The target is the eukaryotic small nuclear ribonucleoprotein associated homolog 13.

Target sequence: MADDGVNPKAFPLADTNLSQKLMDLVQQAMNYKQLKKGANEATKTLNRGISEIIVMAADAEPLEILLHLPLLCEDKNVPYVFVRSKAALGRACGVTRPVIAASITQNEGSQLKSQIQKIKEDVEKLLI

Starting nanobody, numbered sequentially along the chain: QVQLQESGGGLVQAGGSLRLSCVASGRISSDNIFVWFRQAPGKERKFVAAIIDGYPTYAESVKGRFTISRDNAKNTVHLQMNSLKPEDTAVYYCHSQDGNGTEQYWGKGTQVTVSS

Backbone model:
Amino acid sequence: MADDGVNPKAFPLADTNLSQKLMDLVQQAMNYKQLKKGANEATKTLNRGISEIIVMAADAEPLEILLHLPLLCEDKNVPYVFVRSKAALGRACGVTRPVIAASITQNEGSQLKSQIQKIKEDVEKLLI
Amino acid sequence: QVQLQESGGGLVQAGGSLRLSCVASGRISSDNIFVWFRQAPGKERKFVAAIIDGYPTYAESVKGRFTISRDNAKNTVHLQMNSLKPEDTAVYYCHSQDGNGTEQYWGKGTQVTVSS
Repeated sequence: MADDGVNPKAFPLADTNLSQKLMDLVQQAMNYKQLKKGANEATKTLNRGISEIIVMAADAEPLEILLHLPLLCEDKNVPYVFVRSKAALGRACGVTRPVIAASITQNEGSQLKSQIQKIKEDVEKLLI
Repeated sequence: QVQLQESGGGLVQAGGSLRLSCVASGRISSDNIFVWFRQAPGKERKFVAAIIDGYPTYAESVKGRFTISRDNAKNTVHLQMNSLKPEDTAVYYCHSQDGNGTEQYWGKGTQVTVSS
């Protein structure tokens, strides 16, 4: 539990173990060209119906700039989760700048399909 | 420095309509998302509607009643608000961002008051 600057509206928040799994998946998705970086690109993938998972950073300032994403994810039935650090998410995305949101996208021929499904199940358990 | 300015607020009776406008005083990327937020007295600022790339997103409480639109050529975003209810009373803020929070612009807000 960390209330050390984590906004309670950043729900659900991944624990350390899930956060590492998410960062690994983000890096793999980037390598397989199944990753879109940024809240604007994430929003587009949700609107277009091609998003599998949305990952957000709880330390975005202010957090309100991300809060349309949970609503859109719920509308589109897409799992979403916060990790603690935009710096860490940026590194997983393969960039030197912070990233406050990323979308792991669908690809029917993808070798990531089973890994994506397993992570989706882990994220969905946080809602219980 | 880009500035956003809202207009079109005011007092209206329940069931009425208002059209809010937000004009940017400088260049904003066509890739920026525009968002309307609202804040009732003593409450947190809440999402109302967003538009990016022609796709709107709405809070559940305003779906079917509010319509967001953007005119890129005029650097303007609109919020058409129909079937207004007293619970829509708030200061409405226009916001634009680049998706990483490094380029963010906020308007000063415009008051909307809906009387029963």

Every structure and effect described here comes from a prediction model rather than a measurement, and real binding may differ.

## Tyr55Phe

After Tyr55Phe, the binder is predicted to show about the same affinity as the parent sequence, our name for the best design so far. Tyr55 sits in the binder's CDR2 and rests against Asn47, on a target helix. Phenylalanine keeps the ring and that contact, which suggests the hydroxyl contributes little in this pose. We keep tyrosine.

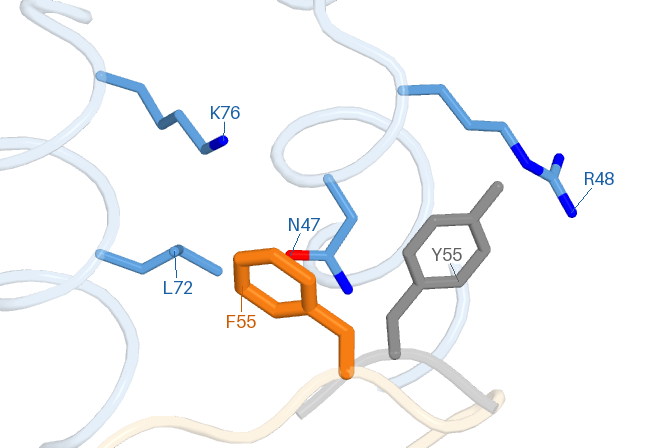
Tyr55Phe near target Asn47, Arg48, Leu72 and Lys76, with the old side chain gray, the new one orange and target residues blue. Throughout, dashed lines are the polar contacts of just the one model drawn; a bond that most other predictions lack is treated as absent in the text.

## Asp53Pro

The Asp53Pro mutant's modelled engagement with the target fades sharply. Asp53, also in CDR2, forms a salt bridge with target Arg48, whereas proline finds no stable contact. Further off, binder Ile33 leaves target His68, and binder Gln97 and Asp98 lose their backbone hydrogen bonds to target Asn40. Proline both removes a charge and constrains the backbone, and either could explain the damage. Aspartate stays.

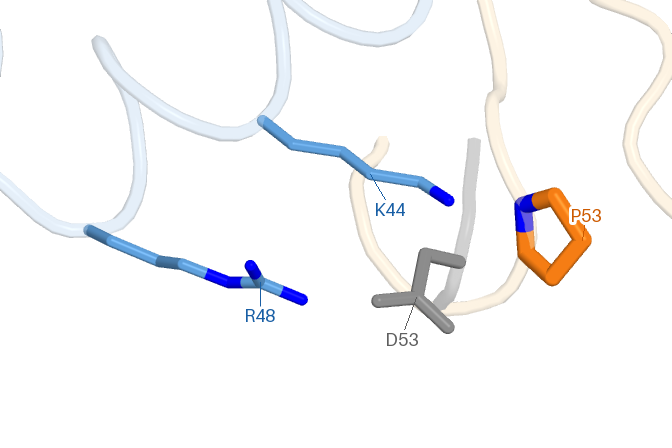
Asp53Pro beside target Lys44 and Arg48.

## Tyr55Leu

For the binder carrying Tyr55Leu, predicted association with the target is on par with the parent sequence. Leucine still lies against target Asn47, so an aromatic ring seems unnecessary here. Binder Ile33 picks up target Ala39, while the backbone bonds from binder Gln97 and Asp98 to target Asn40 disappear. Notice that those bonds can go without an evident penalty. The parent sequence is unchanged.

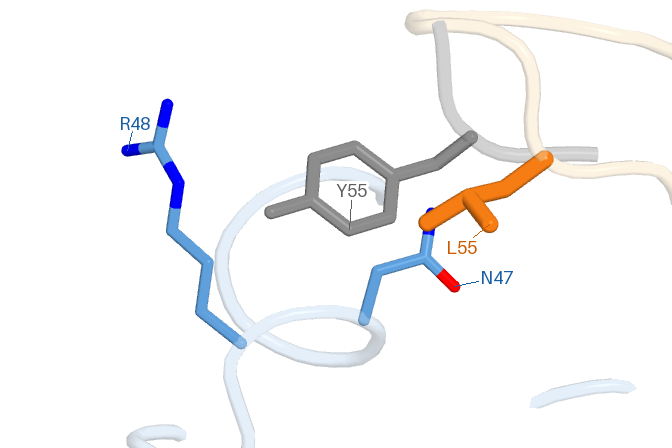
Tyr55Leu beside target Asn47 and Arg48.

## Gly99Phe

If Gly99Phe is introduced, binding is expected to weaken greatly. Gly99, in the binder's CDR3, makes a backbone-to-backbone hydrogen bond with target Ala39. Phenylalanine gives that up and leans on target Lys37 instead. Binder Ile52 and Thr57 reach target His68, but Ile33 loses it, Ile52 leaves target Lys44, and Asp53 loses its salt bridge to target Arg48. Having no side chain probably lets glycine bring the backbones together. We keep it.

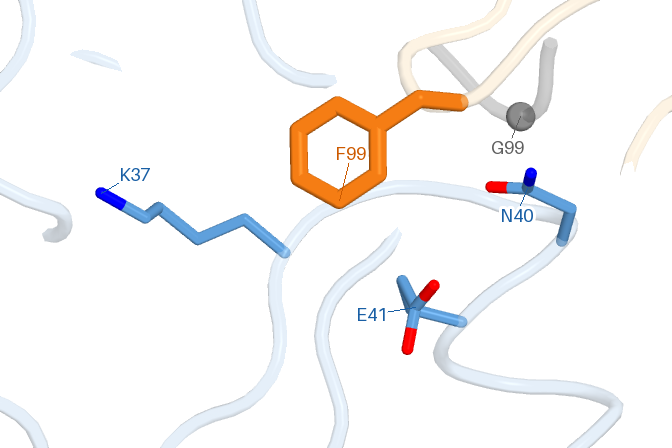
Gly99Phe near target Lys37, Asn40 and Glu41, with the old binder laid onto the new pose.

## Gly99Arg

With Gly99Arg, the binder shows a predicted loss in affinity relative to the parent sequence. Arginine touches target Gly38 and forms a salt bridge with target Glu41, but the backbone bond to target Ala39 is gone again. The pose also shifts, with binder Ile33 moving from target Asn40 and His68 to Ile65. Even a well-matched charge apparently cannot repay the loss of glycine's close fit, so we set this mutant aside.

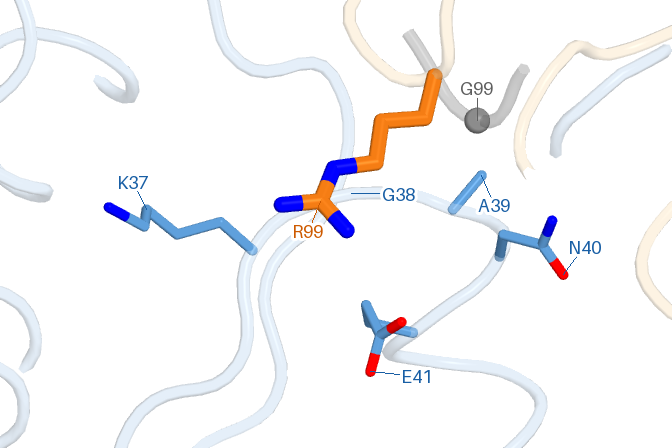
Gly99Arg with target Lys37, Gly38, Ala39, Asn40 and Glu41.

## Asp31Glu

The Asp31Glu mutant's engagement with the target likely remains steady, according to the model. Asp31, in the binder's CDR1, has a backbone hydrogen bond to target Asn40 and a salt bridge with target Lys44. Glutamate preserves both, though its longer side chain puts negative charge near target Glu41. Either acid seems to serve, and we continue with aspartate.

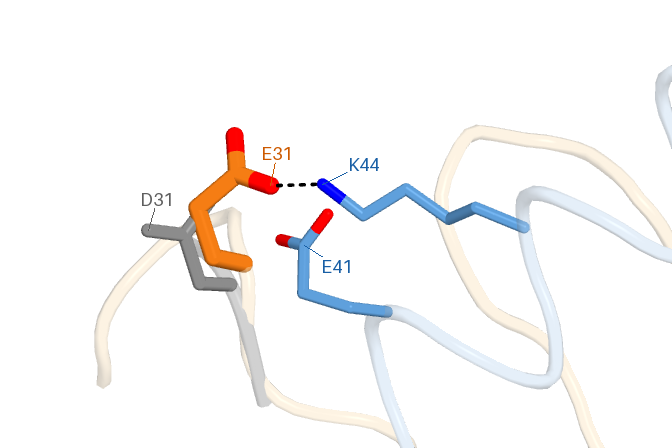
Asp31Glu beside target Glu41 and Lys44.

## Asn100Met

For the binder carrying Asn100Met, computed association is comparable to that of the parent sequence. Asn100, in CDR3, hydrogen-bonds to the backbone of Pro98 and Ile100 in a target loop. Methionine cannot reproduce those bonds and settles against target Arg97. The new packing may roughly offset the lost polar contacts, but with nothing gained, asparagine stays.

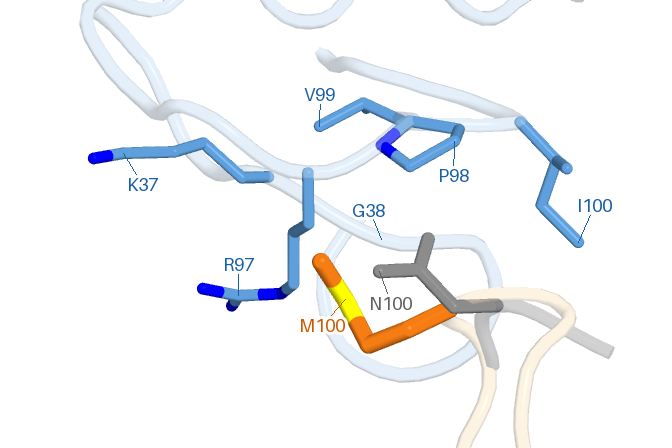
Asn100Met among target Lys37, Gly38, Arg97, Pro98, Val99 and Ile100.

## Tyr55Asp

If we introduce Tyr55Asp, binding is predicted to weaken. Aspartate only grazes target Asn47, which tyrosine, phenylalanine and leucine all lie against. Taken together, these mutants suggest that the position needs some nonpolar bulk, and a short, charged side chain supplies too little. We keep tyrosine.

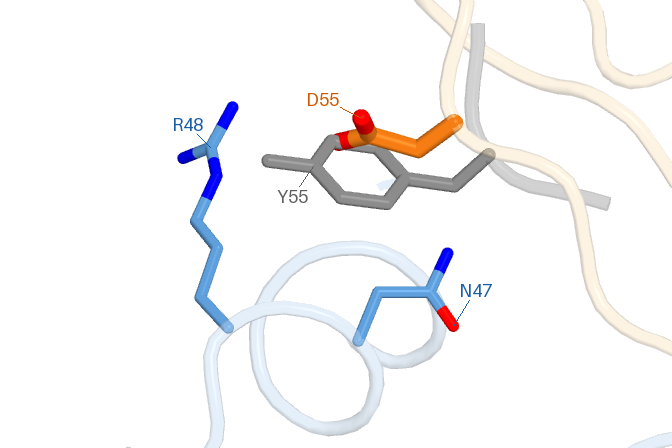
Tyr55Asp beside target Asn47 and Arg48.

## Ile52Ser and Gln97Phe

After Ile52Ser and Gln97Phe together, the binder is expected to have lower affinity than the parent sequence. In CDR2, Ile52 lies across target Asn40, Thr43 and Lys44, and the smaller serine retains only Thr43. In CDR3, Gln97 hydrogen-bonds with target Asn40 and the backbone of target Ile65, and also rests on Ile65. Phenylalanine touches target Ala39 and Ile65 but makes neither bond.

Elsewhere, binder Ile33 and Ala50 gain contact with target Ala39 and His68, respectively, and binder Asp98 loses its backbone bond to target Asn40. Reduced packing or lost hydrogen bonds could be responsible, but we cannot separate the substitutions. Neither is carried forward.

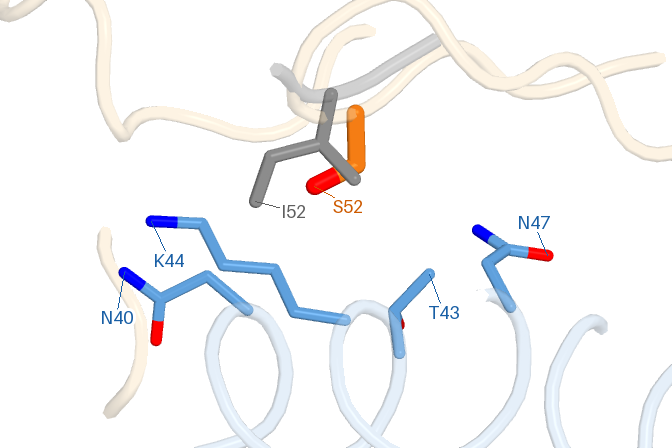
Ile52Ser near target Asn40, Thr43, Lys44 and Asn47.

## Asn32Ser

The Asn32Ser mutant's predicted engagement holds about level. Asn32, in the binder's CDR1, only brushes target Asn40, and serine has no lasting contact, so there was probably little to lose. As with Tyr55Leu, binder Ile33 gains target Ala39 while binder Gln97 and Asp98 release their backbone bonds to target Asn40. The parent sequence stands.

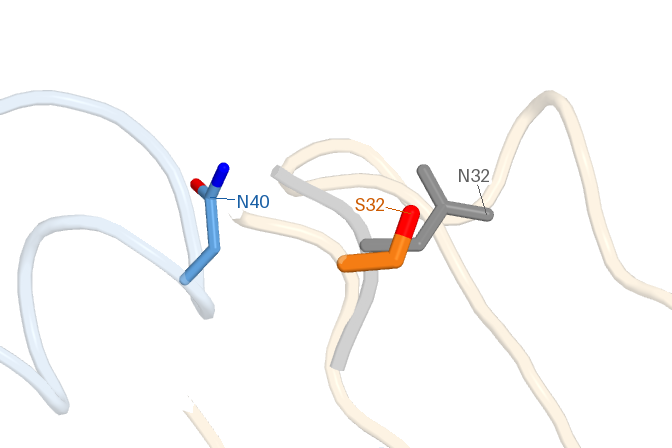
Asn32Ser beside target Asn40.

## Asn100Pro

For the binder carrying Asn100Pro, modelled association is disfavored relative to the parent sequence. Proline loses asparagine's hydrogen bonds and merely skims target Gly38, Pro98, Val99 and Ile100. The pose shifts too, and binder Ile33 leaves target Asn40 and His68. Remember that methionine gave up the same hydrogen bonds without a penalty. The likelier problem is proline's rigid backbone, or its lack of a firm replacement contact. We keep asparagine.

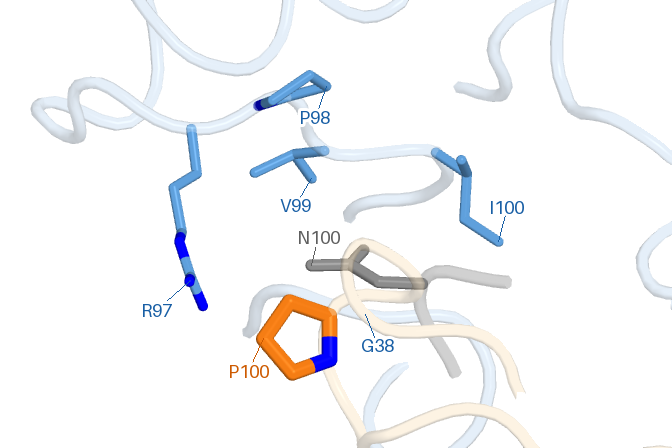
Asn100Pro with target Gly38, Arg97, Pro98, Val99 and Ile100.

## Gln104Lys

If Gln104Lys is introduced, binding is predicted to improve. Gln104, in the binder's CDR3, hydrogen-bonds to the backbone of target Glu61 and rests against target Ile65. Lysine exchanges these for a salt bridge with Glu61. That pairing plausibly outweighs having a like charge, target Lys86, nearby.

The pose changes as well. Binder Asp31 now nestles against target Asn40, binder Ile33 moves from target Asn40 and His68 to Ile65, and framework Phe37 moves from target Glu64 to Pro62. Similar movements accompanied Gly99Arg and Asn100Pro, so the shift alone is unlikely to explain the gain. This mutant becomes the parent sequence.

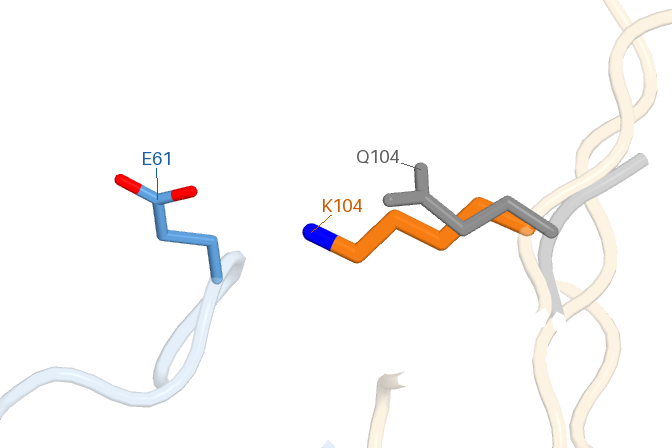
Gln104Lys beside target Glu61, with the old binder laid onto the new pose.

## Asp98Arg

After Asp98Arg, the binder shows a large predicted loss in affinity against the new parent sequence. Asp98, in CDR3, makes only glancing contact with target Arg97, and arginine finds no steady partner. Meanwhile, binder Asp31 loses its salt bridge to target Lys44, and binder Asn100 loses a hydrogen bond to the backbone of target Gly38. The slight original contact hardly explains so large an effect, though placing a positive charge near the target's arginine may unsettle the loop. Aspartate stays.

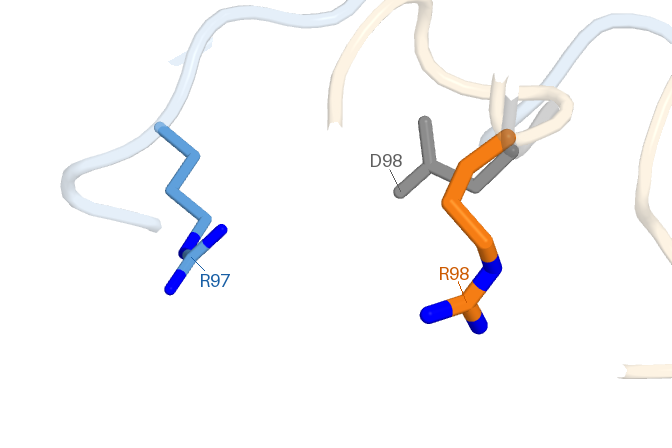
Asp98Arg near target Arg97.

## Asp31Thr and Gly101Lys

With Asp31Thr and Gly101Lys, the mutant's computed engagement falls away steeply. Threonine keeps Asp31's backbone bond to target Asn40 and removes the like charge near target Glu41, but it loses both the packing against Asn40 and the salt bridge with target Lys44. In CDR3, Gly101 lightly touches target Ile100, whereas lysine just reaches target Arg97.

The neighboring binder residues also let go: Gly99 loses its backbone bond to target Ala39, and Asn100 loses target Gly38 and Val99. The missing salt bridge, a disturbed CDR3 or both could be responsible. We take neither substitution forward.

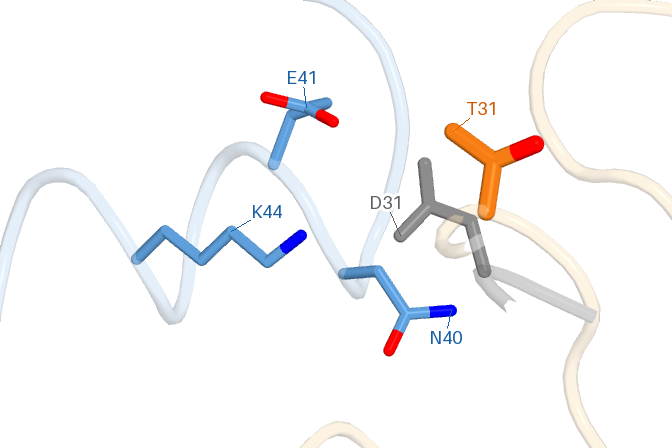
Asp31Thr near target Asn40, Glu41 and Lys44.

## Glu103Asp

For the binder carrying Glu103Asp, predicted association is favored over the parent sequence. Glu103, in CDR3, makes only marginal contact with target Arg97, while aspartate forms a salt bridge with it. The charge is the same, so the gain probably comes from geometry, with the shorter side chain holding its carboxylate where the arginine can meet it. This is our new parent sequence, with Lys104 retained.

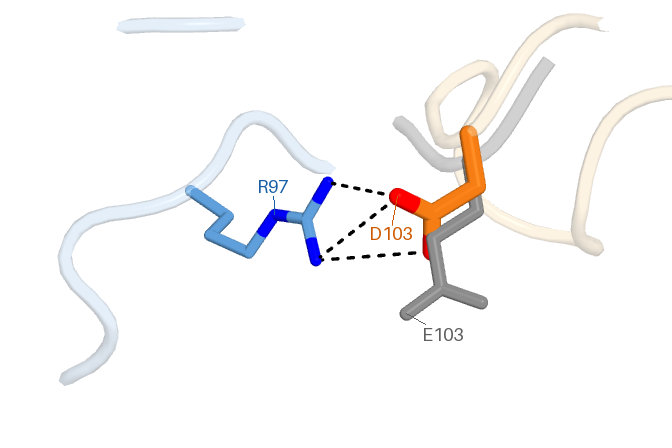
Glu103Asp beside target Arg97.

## Ile52Val and Thr102Ser

If Ile52Val and Thr102Ser are introduced together, binding is expected to strengthen. In the current pose, binder Ile52 sits against target Ala39, Asn40, Ile65 and His68, and valine keeps all of these with a smaller branched side chain. In CDR3, Thr102 rests on target Pro98, while serine only brushes target Arg97 and Pro98. These contacts do not explain the gain, and we cannot credit either substitution alone. Both are kept.

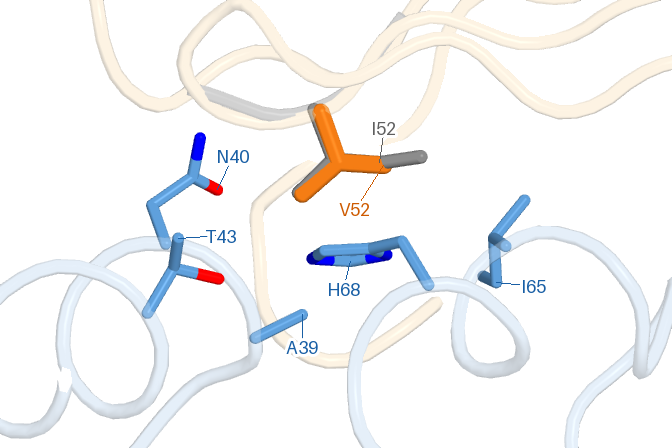
Ile52Val among target Ala39, Asn40, Thr43, Ile65 and His68.

## What this target wants

The best design overall carries Ile52Val, Thr102Ser, Glu103Asp and Gln104Lys. It is predicted to bind far better than the starting nanobody, and its modelled interface is a confident one.

Final sequence: QVQLQESGGGLVQAGGSLRLSCVASGRISSDNIFVWFRQAPGKERKFVAAIVDGYPTYAESVKGRFTISRDNAKNTVHLQMNSLKPEDTAVYYCHSQDGNGSDKYWGKGTQVTVSS

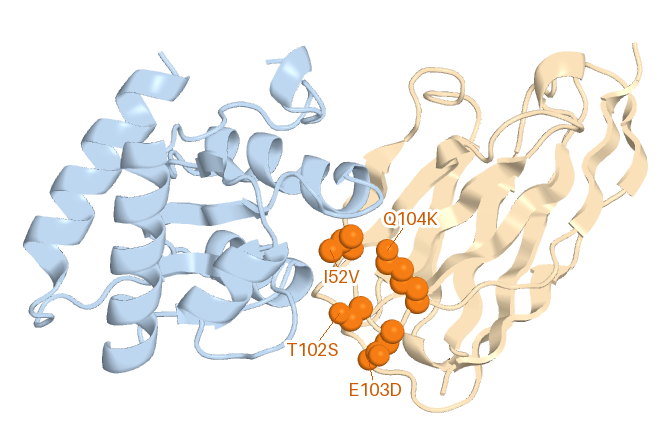
The whole final complex, with the target pale blue, the binder pale orange and side chains that differ from the start as orange spheres.

So what should we take away? The predictions favor well-placed complementary charges. In the binder's CDR3, that means aspartate at 103 for target Arg97 and lysine at 104 for target Glu61. They also favor keeping acids at binder positions 31 and 53, both of which pair with target Lys44 in the final model.

They favor a CDR3 that lies close to the target's backbone. Binder Gly99 bonds to target Ala39, binder Gln97 to target Glu61, and binder Asn100 to target Gly38 and Ile100, although methionine was tolerated at binder position 100 in the starting pose.

Nonpolar side chains supply much of the rest. Binder Ile33 meets target Ile65, framework Phe37 and Phe47 cover target Pro62, and the compact binder Val52 fits against target Ala39, Asn40, Ile65 and His68. Binder position 55 appears to need bulk. Phenylalanine and leucine sufficed early on, while in the final model tyrosine lies against target Thr43, His68 and Leu72 and hydrogen-bonds to Asn47.

Finally, the predictions argue against giving the binder a large side chain at 99, proline at 53 or 100, aspartate at 55, or arginine at 98. Ile52Ser with Gln97Phe and Asp31Thr with Gly101Lys are also disfavored, though we know that only for the pairs.